# Nanobody design against a Thoeris anti-defense 2-like domain-containing protein from Ligilactobacillus murinus

Target sequence: MNIQQATRGASLNIQLGMRRKFWRKDKLVLKPTNTQNCTEMYREGKILSSRWNPNAEDLTANDWEVCAINAEENV

Starting nanobody, numbered sequentially like the target: EVQLVESGGGLVRAGGSLRLSCAASLRIFSEPYSVAGWFRQDPGKEREFVAAIRSDGSYTSYPDSVKGRFTISKDNARNAVYLQMNNLKPEDTAVYYCAVYTFDPTTDEWYSYWGQGTQVTVSS

Predicted complex (target, then binder):
């Protein structure tokens, strides 16, 4: 899904976020917000930074997915 | 119309186990982009996240309060999601709700579906 679709999904519940598919192994998840933190970045369920800055590839990607903020890979 | 029905709740002593089941009337747990989960709620509090599983099985998720004790799973053939709860504690007492968040690309819309809840009571 694209970033707009994923952002809407991540906003359905406080525990949901979004990520690029290839970020799964890095356990990296974004939480979009309407607060001064803008889009928060989490790793392993812990806040890493606020005000995530996308690049053009992130904005135009179609590999976005919704997941829990502290998602653990099942591999 | 999607219907979610929880079962398997009840009264159990501390240290005991229960297995919750959530059956769906349609094949919703295998839909692409779906996230299924369990939530619980004490009276007068907001619903608390308990477990999640993505439709493709790529991840599960648990808060620290239940990690190592609870396991979410799904069975696409039975169109069901389960919560295995081990080493139950009195603080696990709540109404447990099954939910699914799904995206339909033909409508370009997200949908959420919730069960009615099942009571779990853990006595000391």
């Amino acid at each position: 899904m694209n970033i707009q679709q994923a952002t809407r999904g991540a906003s359905l519940n406080i525990q949901l976020g979004m990520r690029r598919k290839f970020w799964r192994k890095d356990k990296l998840v974004l939480k979009p917000t309407n607060t001064q933190n803008c889009t928060e970045m989490y790793r392993e369920g812990k806040i890493l930074s606020s005000r995530w800055n996308p690049n053009a590839e992130d904005l135009t990607a179609n590999d976005w997915e919704v997941c829990a903020i502290n998602a653990e890979e099942n591999v | 119309e999607v219907q979610l029905v929880e079962s398997g709740g009840g009264l159990v002593r501390a240290g005991g186990s229960l297995r919750l089941s959530c059956a769906a009337s349609l094949r919703i747990f295998s839909e692409p982009y779906s996230v299924a989960g369990w939530f619980r709620q004490d009276p007068g509090k907001e619903r608390e996240f308990v477990a999640a599983i993505r439709s493709d099985g790529s991840y599960t998720s648990y808060p620290d309060s239940v990690k190592g004790r609870f396991t979410i799973s799904k069975d696409n053939a039975r169109n069901a999601v389960y919560l295995q709860m081990n080493n139950l504690k009195p603080e696990d007492t709540a109404v447990y709700y099954c939910a699914v968040y799904t995206f339909d690309p033909t409508t370009d819309e997200w949908y959420s579906y919730w069960g009615q809840g099942t009571q779990v009571t853990v006595s000391s």

All structures and binding effects here were predicted by computation, not observed in experiments.

## CDR2 and CDR3 contacts

The first candidate combined S61Q and F103N. In the starting template, CDR2 residue S61 hydrogen-bonded to target N70, and CDR3 residue F103 packed against target M1 and Q5. Compared with the template, the candidate showed a large predicted loss of affinity. It could not be placed reliably on the target, and the two effects could not be separated.

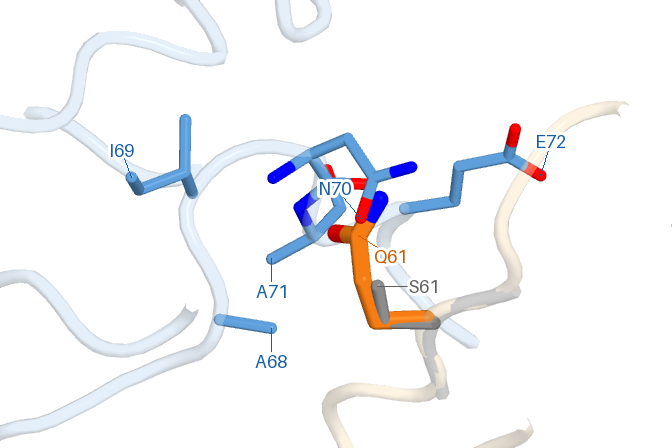
S61Q near target N70 and A71, overlaid on the earlier pose, with the old side chain gray, the new one orange and target residues blue. The close-ups each come from a single predicted structure, whose polar contacts are dashed; only those that persist from model to model count as bonds in the text.

Y59H and Y101K replaced two tyrosines. Y59 lay against target C67 and A71 and hydrogen-bonded to the A68 backbone, while Y101 covered target L12 and L16 and hydrogen-bonded to N13. Following these mutations, the complex showed severely impaired binding in the model. Its arrangement was uncertain, though a charged lysine would plausibly sit poorly against leucines.

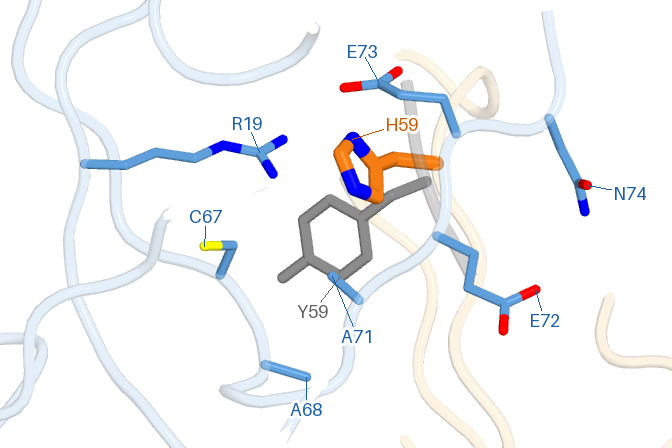
Y59H with target C67, A68 and A71.

S61L alone replaced the hydroxyl that bonded to target N70. Predicted binding was worse than the template's. Leucine touched target A68 and A71, but the serine's bond disappeared, as did those from binder Y62 to target N70 and binder R54 to the target V66 backbone. The added bulk probably shifted this segment.

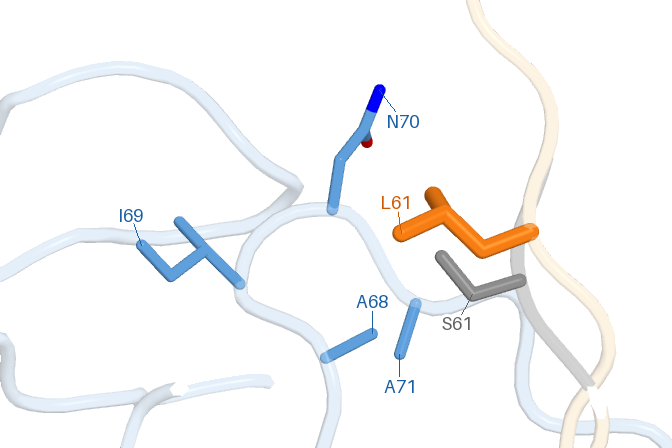
S61L beside target A68, N70 and A71.

D56E lengthened the CDR2 acid that formed a salt bridge with target R24. The binder carrying it showed a computed gain in affinity and became the template. Glutamate kept the bridge, despite lying near the like-charged target E65. Binder Y59 moved from target C67 and A68 onto R24, so the extra reach may have let the loop settle more favorably.

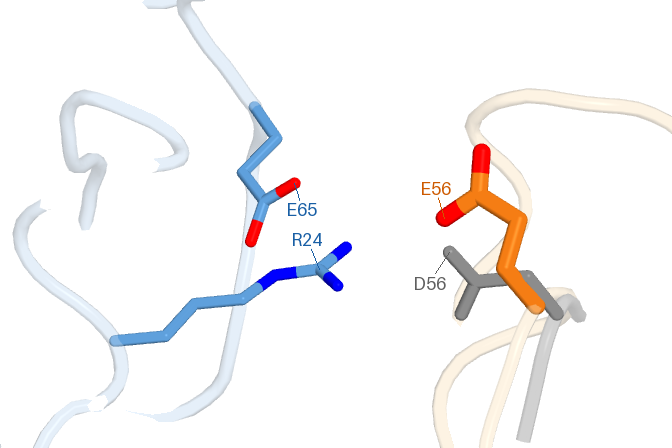
D56E with target R24 and E65.

## CDR3 at the target's N-terminus

F103L changed the ring resting on target M1 and Q5. Following this mutation, modelled binding was impaired. Leucine touched the same two residues, so the contacts alone did not explain the loss, though a broad, flat ring may cover them better.

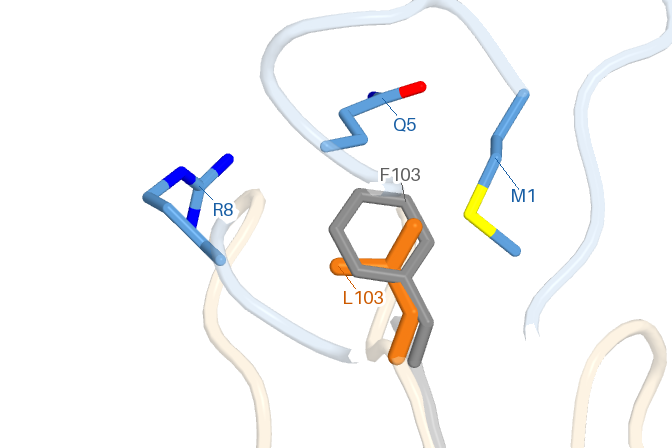
F103L with target M1, Q5 and R8.

D108S removed an acid that hydrogen-bonded to target Q5 and held target R8 through both a salt bridge and a backbone hydrogen bond. Binding was predicted to be worse than the template's. Serine still hydrogen-bonded to R8, but the charge pairing and the Q5 bond were gone, suggesting that a neutral hydroxyl was an incomplete substitute.

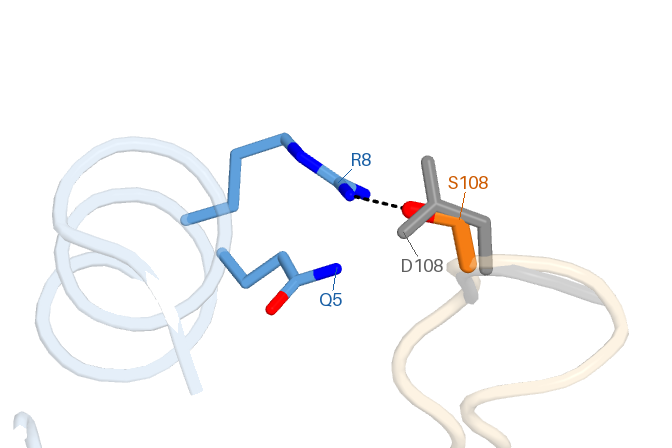
D108S with target Q5 and R8.

D108W put a large aromatic group in place of the same partner of target Q5 and R8. Relative to the template, this candidate showed a steep predicted loss of affinity. Tryptophan leaned on Q5 but kept none of the aspartate's polar bonds, for which packing apparently could not compensate.

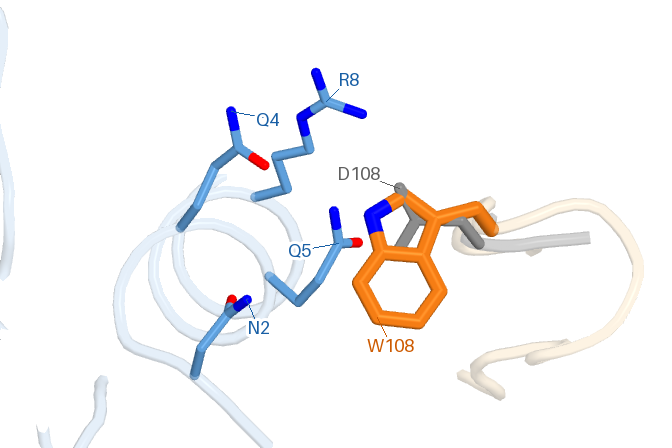
D108W with target Q4, Q5 and R8.

## CDR2 between R24 and the target's tail

E31S and R54N came together. Binder E31 had no consistent target contact. Binder R54 packed on target E65 and C67, formed a salt bridge with E65 and hydrogen-bonded to the V66 backbone, but also lay near the positive R19 and R24. Following the pair, the complex showed improved predicted binding, and both were carried forward.

N54 only grazed target R24, while binder G57 and T60 gained contacts with target N74, and binder Y101 with target N13. Relief of charge repulsion may have outweighed the lost bonds, although neither mutation was tested alone.

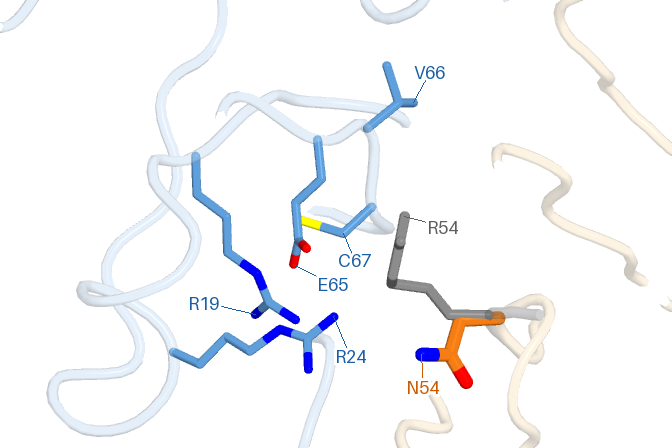
R54N with target R19, R24, E65 and V66.

The next candidate carried Y59K and S61T. Y59 now rested on target R24 and A71 through E73, and S61 still bonded to target N70. Computed binding was far worse than the template's. Lysine formed a salt bridge with target E73 but approached the positive R19. Threonine packed on target A68, N70 and A71, yet the hydrogen bonds to N70 from binder positions 61 and 62 were lost. Either change could have been responsible.

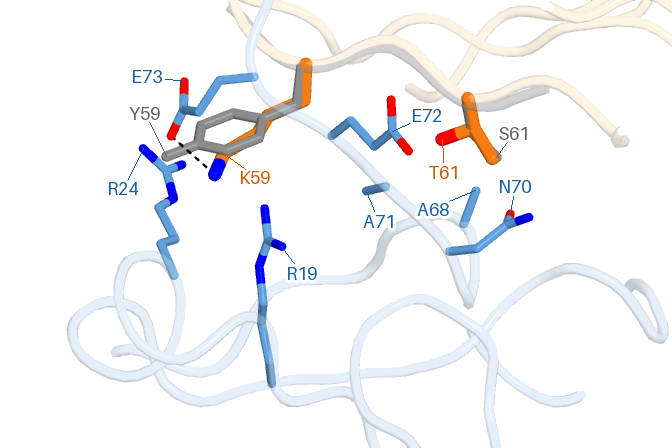
Y59K and S61T with target R19, R24, N70 and E73.

## Around target R8, V66 and A68

D108S was tried again on the updated template, where the aspartate still engaged target Q5 and R8. This time the binder showed a large predicted loss of affinity. Serine kept the Q5 bond and the backbone bond to R8, and neighboring binder E109 took up a salt bridge with R8. The contacts did not explain the size of the drop, but every replacement tried pointed to a preference for the acid at 108 itself.

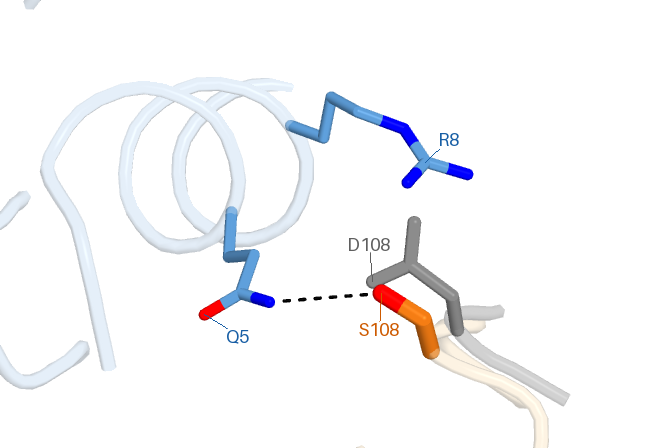
D108S in the updated template, with target Q5 and R8.

V35A and W110S shrank two hydrophobic residues. V35 in CDR1 touched target V66. W110 in CDR3 packed against target M1, R8, G9, L12 and V66 and hydrogen-bonded to the Q5 backbone. Following these mutations, modelled binding was badly impaired, and no dependable arrangement emerged. Together they probably left the hydrophobic patch around V66 poorly filled.

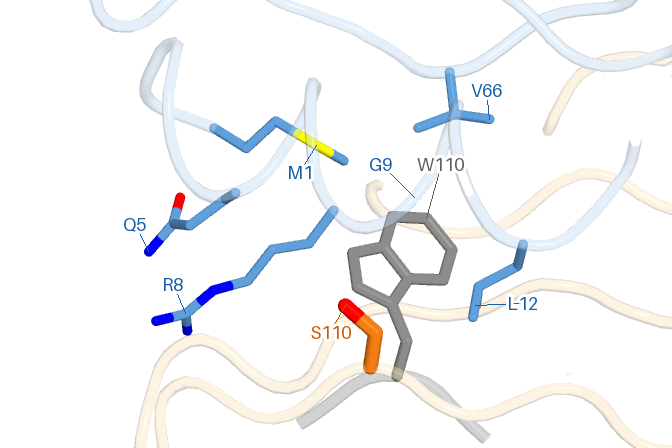
W110S with target M1, Q5, R8, G9, L12 and V66.

A52I enlarged a CDR2 residue that only brushed target A68. Predicted binding was better than the template's, and the mutation was kept. Isoleucine packed against A68, likely filling space that alanine had left open without disturbing nearby polar bonds.

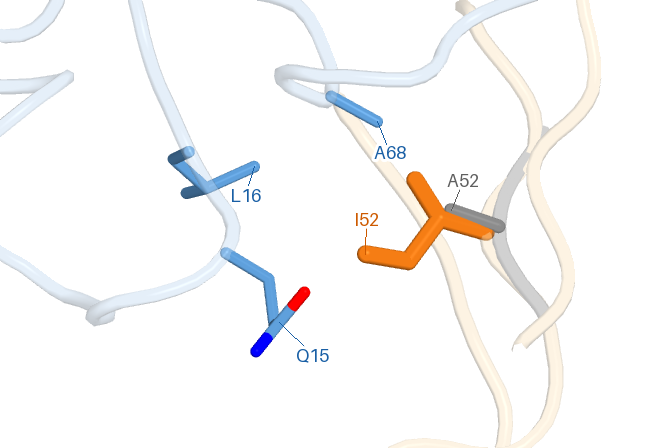
A52I with target Q15, L16 and A68.

V35M lengthened the side chain touching target V66. Against the template, this candidate showed a computed loss of affinity. Methionine reached target L16 as well, but binder I52 lost target A68, and binder Y59 shifted from target R24 and E72 toward C67. The longer chain seemed to crowd out existing packing.

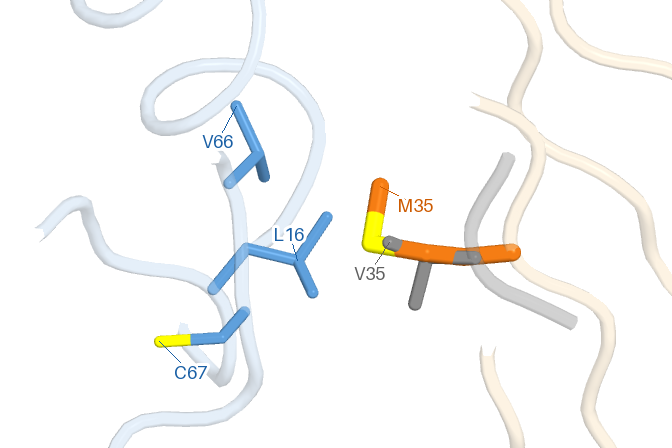
V35M with target L16, V66 and C67.

## The M1 and R24 sides of the interface

Y33F removed the hydroxyl from a CDR1 ring lying against target M1. Following this mutation, predicted binding was essentially unchanged, and the template retained tyrosine. Phenylalanine made the same contact, suggesting that the hydroxyl contributed little.

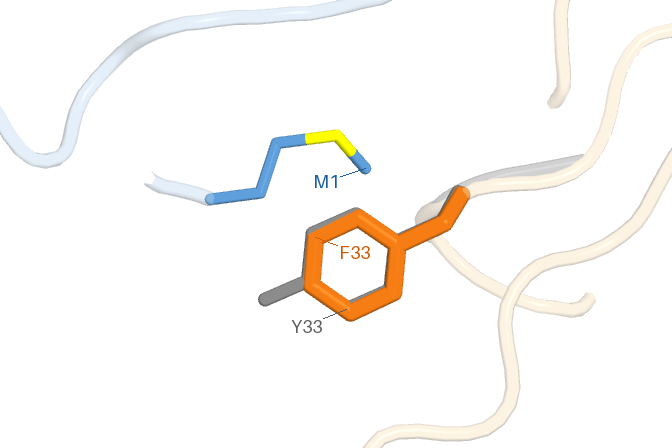
Y33F beside target M1.

E56W and S61Y placed aromatics at the positions bridging to target R24 and bonding to target N70. Modelled binding was much worse than the template's. W56 found no steady partner. Y61 hydrogen-bonded to target R19 and packed on C67, A68 and A71, but binder I52 lost target A68, and binder G57 and S58 lost their backbone bonds to target N74. The missing salt bridge and crowding may both have contributed.

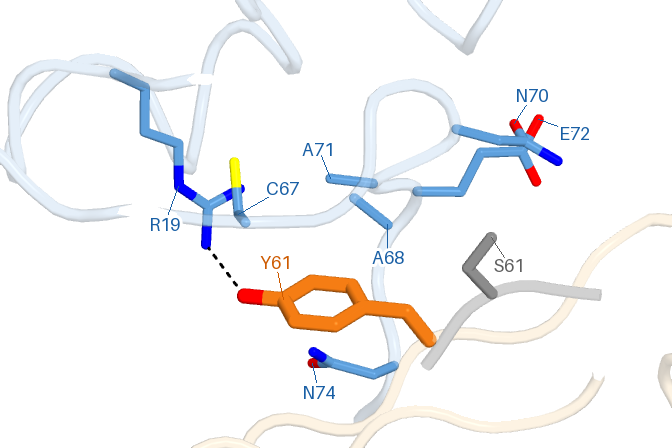
S61Y with target R19, C67, A68, N70 and A71.

W110Q changed only the tryptophan spanning target M1, the helix from Q5 to L12, and V66. The resulting binder showed a large predicted loss of affinity and could not be positioned with confidence. Since V35 was intact this time, the result suggested that the broad indole ring was an anchor that a smaller polar side chain could not replace.

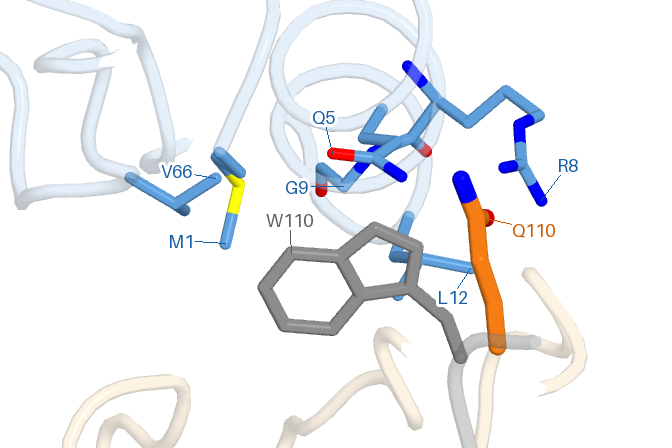
W110Q overlaid on the earlier pose, with target M1, R8, L12 and V66.

N54R and E56D restored two starting residues, where N54 grazed target R24 and E56 formed a salt bridge with it. Following these mutations, computed binding was severely impaired. D56 kept the bridge, and R54 regained its bonds to target E65 and V66 but again sat near the positive R24. Binder Y59 left target R24 and E72 for C67 and A68, and binder T60 stopped packing on target N74. This fit the earlier results at both positions without separating their effects.

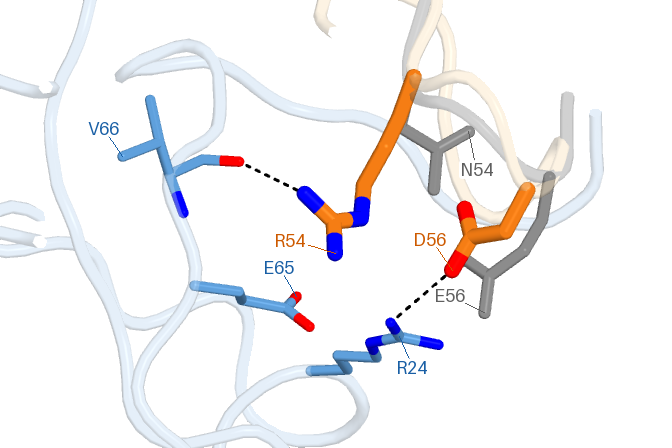
N54R and E56D with target R24, E65 and V66.

## The interface as a whole

The best design carried E31S, A52I, R54N and D56E. It had a confidently modelled interface and was predicted to bind far better than the starting nanobody.

Final sequence: EVQLVESGGGLVRAGGSLRLSCAASLRIFSSPYSVAGWFRQDPGKEREFVAIINSEGSYTSYPDSVKGRFTISKDNARNAVYLQMNNLKPEDTAVYYCAVYTFDPTTDEWYSYWGQGTQVTVSS

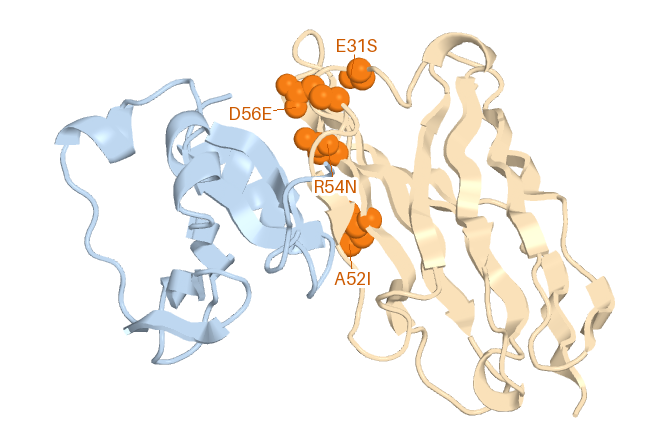
The final complex, with the target pale blue, the binder pale orange and side chains that differ from the start as orange spheres.

At the target's N-terminal end, the predictions favored tryptophan at binder position 110, aspartate at 108 for target R8, and phenylalanine over leucine at 103. Either tyrosine or phenylalanine served at 33. The tyrosines at 59 and 101 were changed only in pairs of mutations, all predicted to weaken binding, so their individual importance remained uncertain.

Near target V66 and A68, the predictions favored closely fitted hydrophobic residues: valine at binder position 35 and isoleucine at 52. Facing target R24, they favored glutamate at 56 and, less certainly, neutral asparagine at 54. Along the target's tail, they favored a small serine at 61, with the binder's backbone bonds to target N70, E72 and N74 intact. The changes they disfavored were removing the acid at 108, making 110 small or polar, and adding bulk at 35 or 61, where new contacts came at the expense of existing ones.